The target is the CNPV212 N1R/p28-like protein.

Target sequence: MDFRCIISKHINDKFCYIEYGDMTLIMMKDNSFINASKLCDLNGKDFRKWLSLSTSKFLIDGIESICKDWKININKANGKIMEKSHDTKMYKEYDVSGSYIHYDLIPHVACWVFNSFALTFSAIINKYASNQYSLIVKSDSKFIDEITEFMISYNATSNTDTSHNIEKYINMLKEV

Starting binder: GETIREFLQRTAERLEEVREDIVEVKKDKLSPTELQILSDSQESMIRILEGMIRNPEVSEEKLMAFLAQVLEMFAQNL

The predicted pose of the binder on its target:
């Protein structure tokens, strides 16, 4: 998703507000990086905690693998800005402080911040017998099972010690 | 036979169909914002996977490890 197409308000030449669903987030204009700290604050989460997750590190490594000249950096902005209000000629304070990250990471941070829908979906995945979704979900689940079998076979025949993440995925599916 | 990268490309294309199915199944269970977050995160994972497949400097080991992460997310959301 290109967040630059949904800018709702310019703060100055460096920062703007964007709309992402019903959320208003802050974006750096130069690189389209988005304030993850303020996003985490929406539900009392700590962005430093998200950065510590193995899944987050894997995701960042994946993004860095797409382009040799492109690196995920966490840009920090300090403090508050004062900008003149267009309507009143009075200065208005904008708090732009926090860590800014690549826009492709923002859905993943948001998914972690608002974890409630991940739990709901796990309940559905564990019930093949749910008649509401049975035909669509069975086809997709069969595909997922086929890929899982391929990964098990790859893991068993590989001379590399790849496989902590493959084993983690497989163990998650077993649900003991 | 099929190479690992050919398999992965075919898998990524099929995962896009799975993403659409998850969104359709969930459209009356989640708010529009929650649906957007879910769909966007899955789309992002697929796009990253496809980019990694196209980069010959990314090893098959790294590709398979990333696929496992993608599948974990999709399985949690089916």
């Amino acid at each position: 998703m290109d967040f630059r197409c949904i800018i709702s308000k310019h703060i100055n030449d460096k920062f703007c507000y964007i709309e992402y669903g019903d959320m208003t987030l802050i974006m750096m204009k130069d690189n389209s990086f988005i304030n993850a700290s303020k996003l985490c604050d929406l539900n009392g989460k700590d962005f430093r905690k998200w950065l510590s997750l193995s899944t987050s590190k894997f995701l960042i490594d994946g993004i860095e693998s797409i382009c040799k000249d492109w690196k995920i950096n966490i840009n920090k902005a300090n403090g508050k800005i004062m900008e003149k209000s267009h309507d009143t000629k009075m200065y208005k304070e904008y708090d732009v402080s926090g860590s800014y990250i690549h826009y492709d990471l923002i859905p993943h941070v948001a998914c972690w911040v608002f974890n409630s829908f991940a739990l709901t979906f796990s309940a559905i995945i564990n019930k093949y017998a749910s008649n509401q979704y049975s035909l669509i979900v069975k086809s997709d689940s069969k595909f997922i099972d086929e890929i899982t079998e391929f990964m098990i076979s790859y893991n068993a025949t590989s001379n590399t010690d790849t496989s902590h993440n493959i084993e983690k995925y497989i163990n998650m599916l077993k649900e003991v | 036979g099929e190479t690992i990268r050919e398999f992965l490309q075919r898998t990524a294309e099929r995962l896009e169909e799975v993403r659409e199915d998850i969104v359709e199944v969930k459209k009356d269970k989640l708010s529009p914002t929650e649906l957007q977050i879910l769909s966007d995160s899955q789309e992002s994972m697929i796009r990253i996977l496809e980019g990694m497949i196209r980069n010959p400097e990314v090893s098959e080991e790294k590709l398979m490890a990333f696929l496992a992460q993608v599948l974990e997310m999709f399985a949690q959301n089916l």

All structures here are computer models, and the effects on binding are predicted from them rather than measured.

## Candidate 1: A68L and M73L

Both mutations are in helix 3 of the starting binder, our first incumbent. A68 rests against target N165 and I166, while M73 has no consistent target contact.

Predicted affinity is essentially unchanged, so neither mutation is kept. L68 touches target M151 and I166, and L73 remains unengaged. The larger side chain at 68 seems merely to trade one neighbor for another.

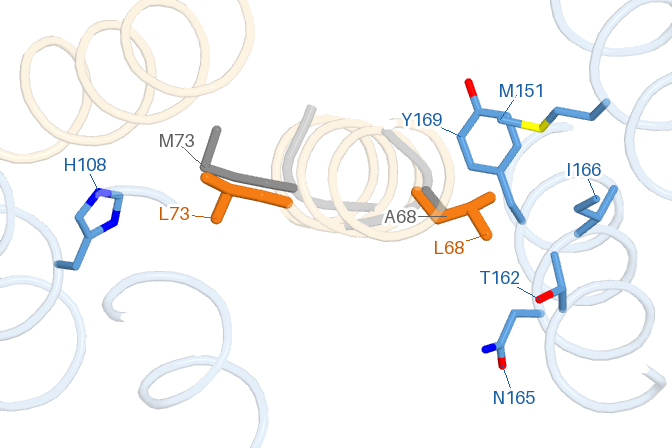
A68L and M73L, with old side chains in gray, new ones in orange, and target residues including H108, M151, N165 and I166 in blue. Dashes in these pictures mark polar contacts in a single prediction; the text follows the consensus of the predictions, so the two can differ.

## Candidate 2: I4V and F66L

Binder I4, in helix 1, lies against target F150 and Y154, and binder F66, in helix 3, meets target F58.

The calculation disfavors the pair, and the incumbent stays. V4 retains target Y154 but loses F150, while L66 still reaches target F58. Both side chains are smaller and probably bury less hydrophobic surface, though either could be responsible.

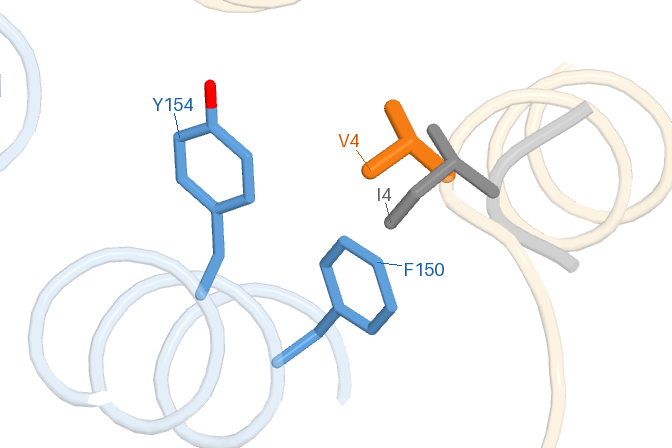
I4V beside target F150 and Y154.

## Candidate 3: D40E and E72R

In helix 2, binder D40 hydrogen-bonds to target Y20 and sits against it and P107. In helix 3, binder E72 forms a salt bridge with target K168 and touches M172.

Together the mutations are predicted to diminish binding and are dropped. E40 keeps the aspartate's contacts and adds a salt bridge to target R4, whereas R72 loses the bridge to target K168. The charge reversal may be the cost, but the longer, more flexible glutamate could also contribute.

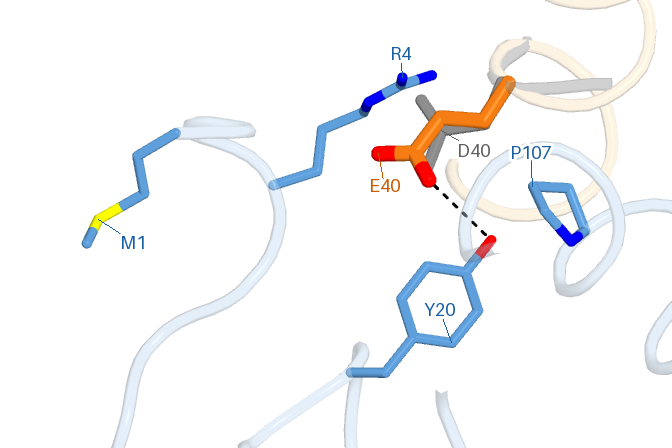
D40E with target M1, R4, Y20 and P107.

## Candidate 4: V25M and D40F

Binder V25, in helix 1, contacts target Y133, and binder D40 is again the hydrogen-bond partner of target Y20.

This candidate is inferior by the score and is set aside. M25 shifts to target V137. F40 still lies against target Y20 and P107 but cannot make the hydrogen bond, and binder Q36 and I37 also lose contact with that tyrosine. The bulky ring plausibly disturbs this patch, although its effect is not separated from that of V25M.

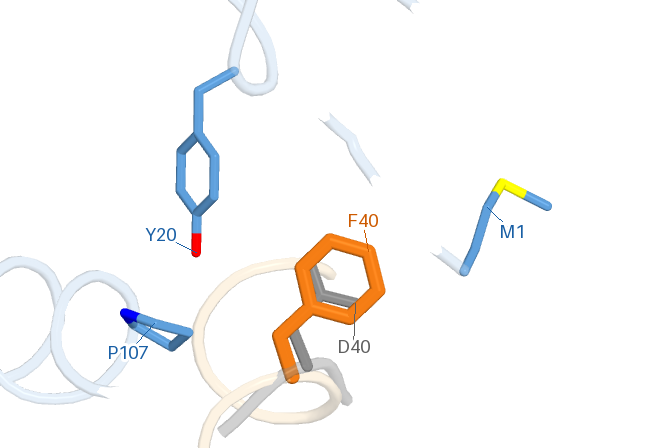
D40F with target M1, Y20 and P107.

## Candidate 5: M45S

Binder M45 extends from helix 2 to target L59 and H108.

Predicted affinity increases, and M45S enters the incumbent. Serine only grazes those two residues, but binder S41 gains a backbone hydrogen bond with target H108, and binder I37 reaches target F114. Binder A65 loses target F58. A reasonable inference is that methionine crowds the site and a smaller residue lets helix 2 settle.

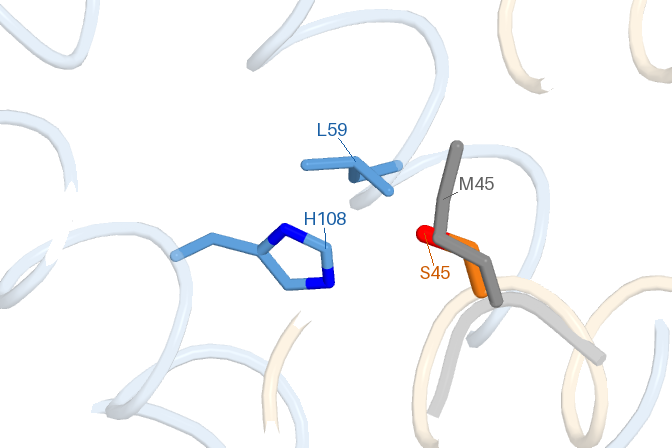
M45S next to target L59 and H108.

## Candidate 6: E72D

This mutation shortens an acidic side chain. In the new incumbent's model, binder E72 only brushes target Y169.

The score is about level, so E72 stays. D72 has no persistent target contact, and presumably there is little to lose at a position already so marginal.

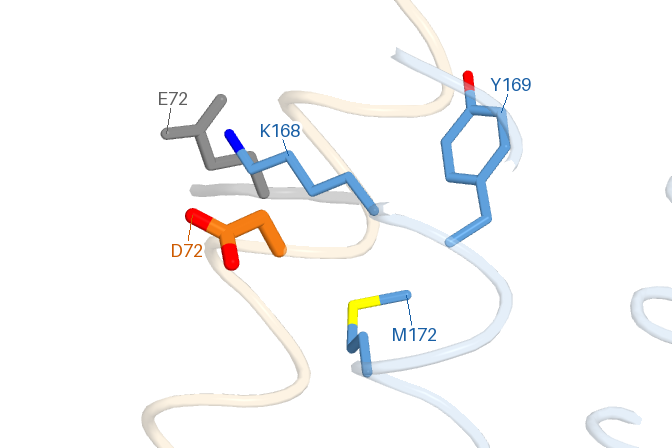
E72D with target K168, Y169 and M172.

## Candidate 7: E2D and E43A

Neither binder E2, in helix 1, nor E43, in helix 2, has a steady partner on the target.

The pair is favored by the calculation, and both are carried forward. The new residues are equally unengaged, so their contacts do not explain the gain. Elsewhere, binder E6 and F7 pick up target I170, while binder R10 comes near the like-charged target K174. Removing a negative charge or adding helix-friendly alanine might help indirectly.

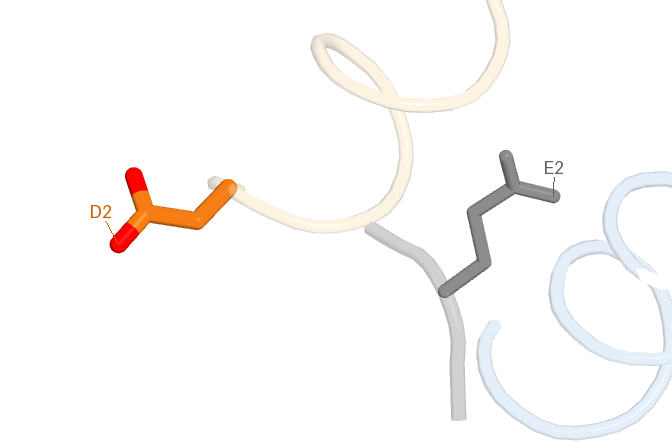
E2D, with the old binder laid onto the new pose and no target residue close enough to draw.

## Candidate 8: S41Q

Binder S41, in helix 2, sits against target P107 and H108.

Predicted binding hardly moves, and serine is retained. Q41 keeps both neighbors and adds target C111. There appears to be room for it, but the cost of burying a polar amide may cancel the extra packing.

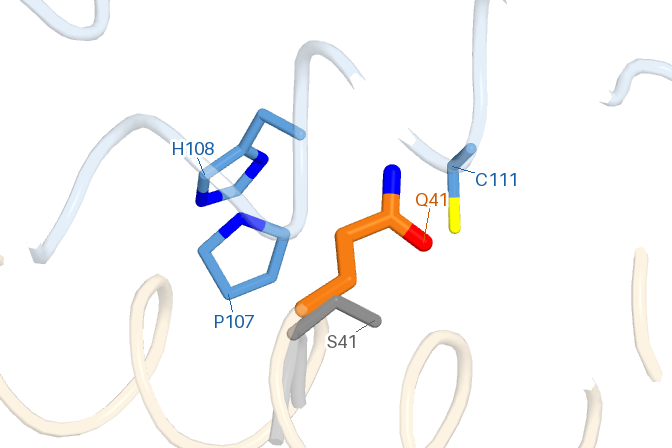
S41Q among target P107, H108 and C111.

## Candidate 9: M52S

Late in helix 2, binder M52 covers G62 on a target helix.

Predicted affinity decreases sharply, and the incumbent holds. S52 makes only glancing contact with target G62, S65 and I66, and binder K62 loses its hydrogen bond to target S65. Glycine leaves a hollow on a helix surface, which a long nonpolar side chain can probably fill and serine cannot.

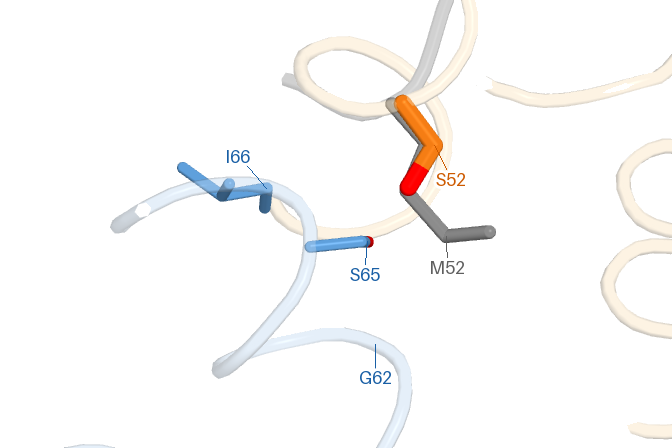
M52S opposite target G62, S65 and I66.

## Candidate 10: E6R and I48M

Binder E6, in helix 1, touches target I170. Binder I48, in helix 2, nestles against target G62, I63 and I66.

The combination is disfavored by the calculation and discarded. R6 keeps target I170 and forms a salt bridge with E167, but sits near the target's positive K174. M48 contacts target L59 and I63, giving up G62 and I66. Charge repulsion, a poorer fit than branched isoleucine, or both could account for the result.

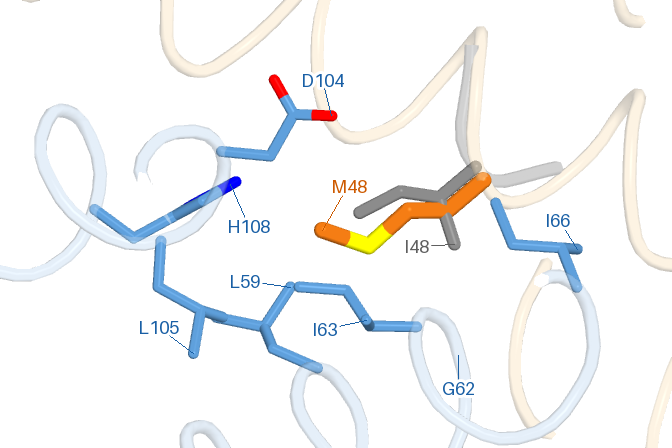
I48M with nearby target residues, including L59, G62, I63 and I66.

## Candidate 11: K29F and A75R

Binder K29, in the loop after helix 1, just skims target N126. Binder A75, in helix 3, scarcely reaches target I144.

These mutations are predicted to boost binding, and both join the incumbent. F29 lies against target I124 and Y128, a natural setting for an aromatic ring. R75 runs along target I144, forms a salt bridge with D145 and hydrogen-bonds to T148, using both its aliphatic stem and its charged tip. Binder E34 also gains a hydrogen bond to target S116. Both mutations seem to engage underused surface, so neither gets sole credit.

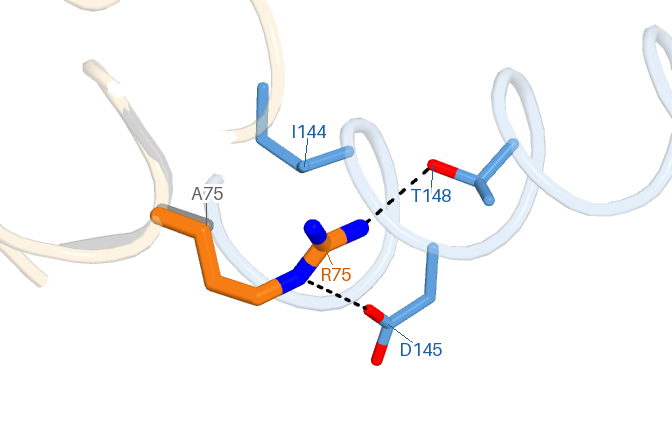
A75R with target I144, D145 and T148.

## Candidate 12: D2E

This restores the original glutamate at binder position 2, where aspartate has no regular target contact.

The calculation has no real preference, and D2 remains. E2 is also unengaged, though binder E34 loses its hydrogen bond to target S116. The tie suggests that E43A mattered more in candidate 7, with the caveat that the background has since changed.

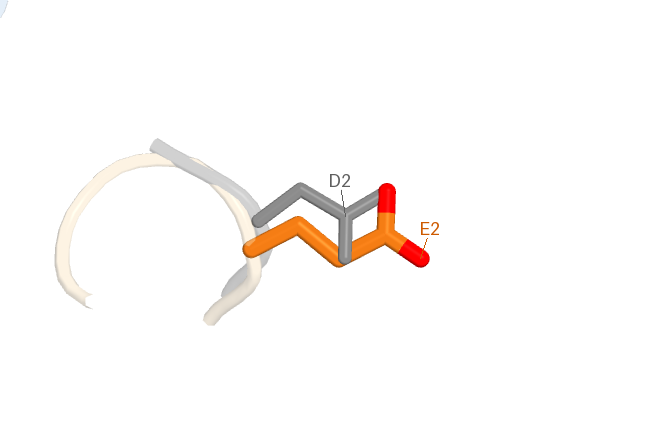
D2E, with no target residue near enough to show.

## Candidate 13: I4L

In the incumbent, binder I4 leans on target Y154.

Predicted affinity stays about the same, so the mutation is not adopted. L4 touches target F150 and I166 as well as Y154. The two isomers may bury similar amounts of surface despite the extra neighbors.

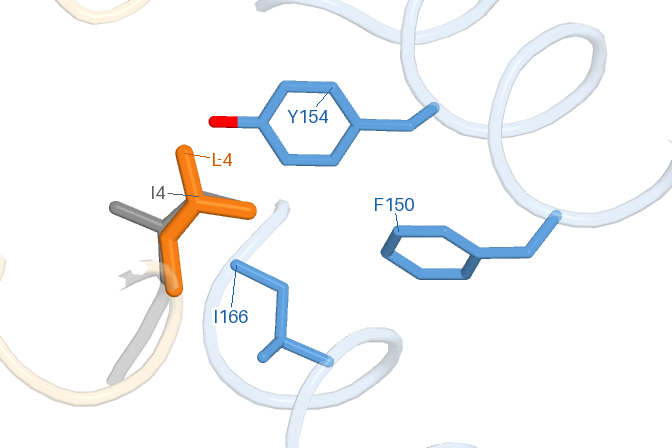
I4L near target F150, Y154 and I166.

## Candidate 14: M73A

Binder M73, in helix 3, makes only faint contact with target H108.

The candidate is comparable by the score, leaving the incumbent in place. A73 has no lasting contact. Together with the leucine in candidate 1, this suggests the position contributes little.

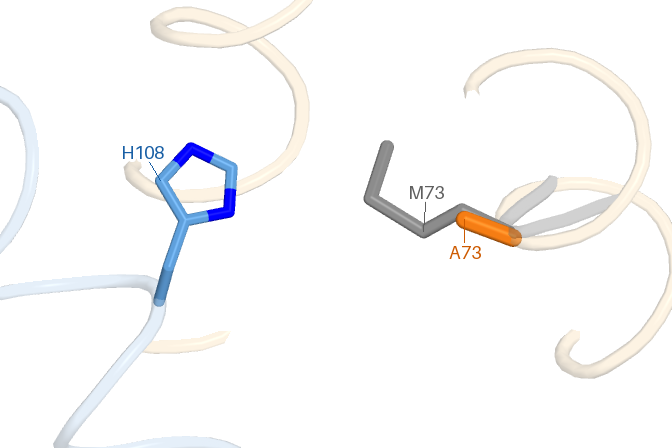
M73A and target H108.

## Candidate 15: I4L and V18I

Both sites are in helix 1, where binder I4 meets target Y154 and binder V18 meets target D140 and F143.

No clear change in binding is predicted, and neither mutation is kept. This time L4 touches only target Y154. I18 adds target I144, while target F143 gains binder T11 and loses L15, which looks more like redistributed packing than a tighter fit.

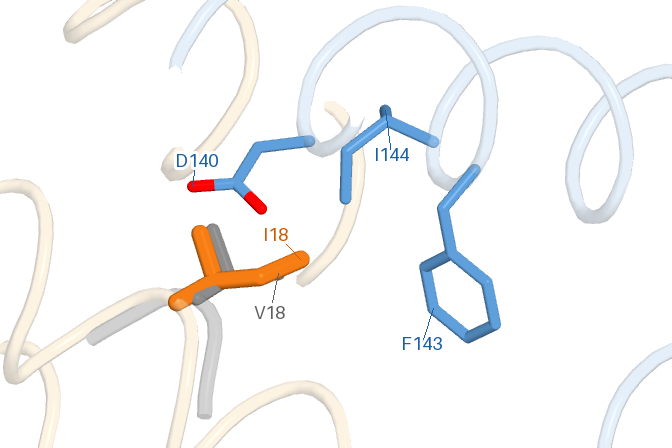
V18I with target D140, F143 and I144.

## What the target wants

The best design overall is candidate 11, which carries E2D, K29F, E43A, M45S and A75R. It is far superior to the start by the score, and its interface is modelled with confidence.

Final binder: GDTIREFLQRTAERLEEVREDIVEVKKDFLSPTELQILSDSQASSIRILEGMIRNPEVSEEKLMAFLAQVLEMFRQNL

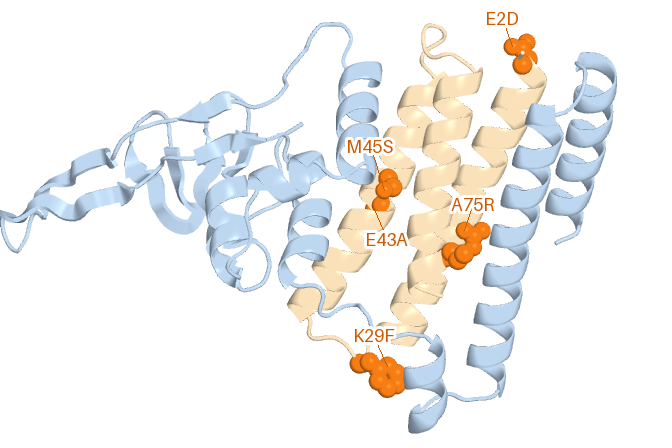
The final complex, with the target in pale blue, the binder in pale orange and side chains that differ from the start as orange spheres.

The predictions favor broad hydrophobic coverage from all three helices. Binder I4, F7, M64 and L71 cover the target stripe of I147, F150, M151 and Y154. Binder I37 sits among target Y20, M23 and F117, binder I48 and M52 cover the area around target G62, and binder F66 meets target F58. The evidence for a sizeable nonpolar side chain is strongest at 52, while positions 7, 37, 64 and 71 are supported only by modelled contacts.

Around that core, the calculation prefers a small residue at binder position 45 and aspartate at 40 to hydrogen-bond with target Y20. It also favors an aromatic at 29 together with arginine at 75, facing target D145, and probably alanine at 43. Positions 2 and 73 look tolerant.

Above all, the predictions argue against cutting binder M52 down to serine. With less certainty, since these mutations come in pairs, they also discourage shrinking I4 or F66, enlarging D40 or V25, replacing I48 with methionine, and reversing the charge of E6 or E72.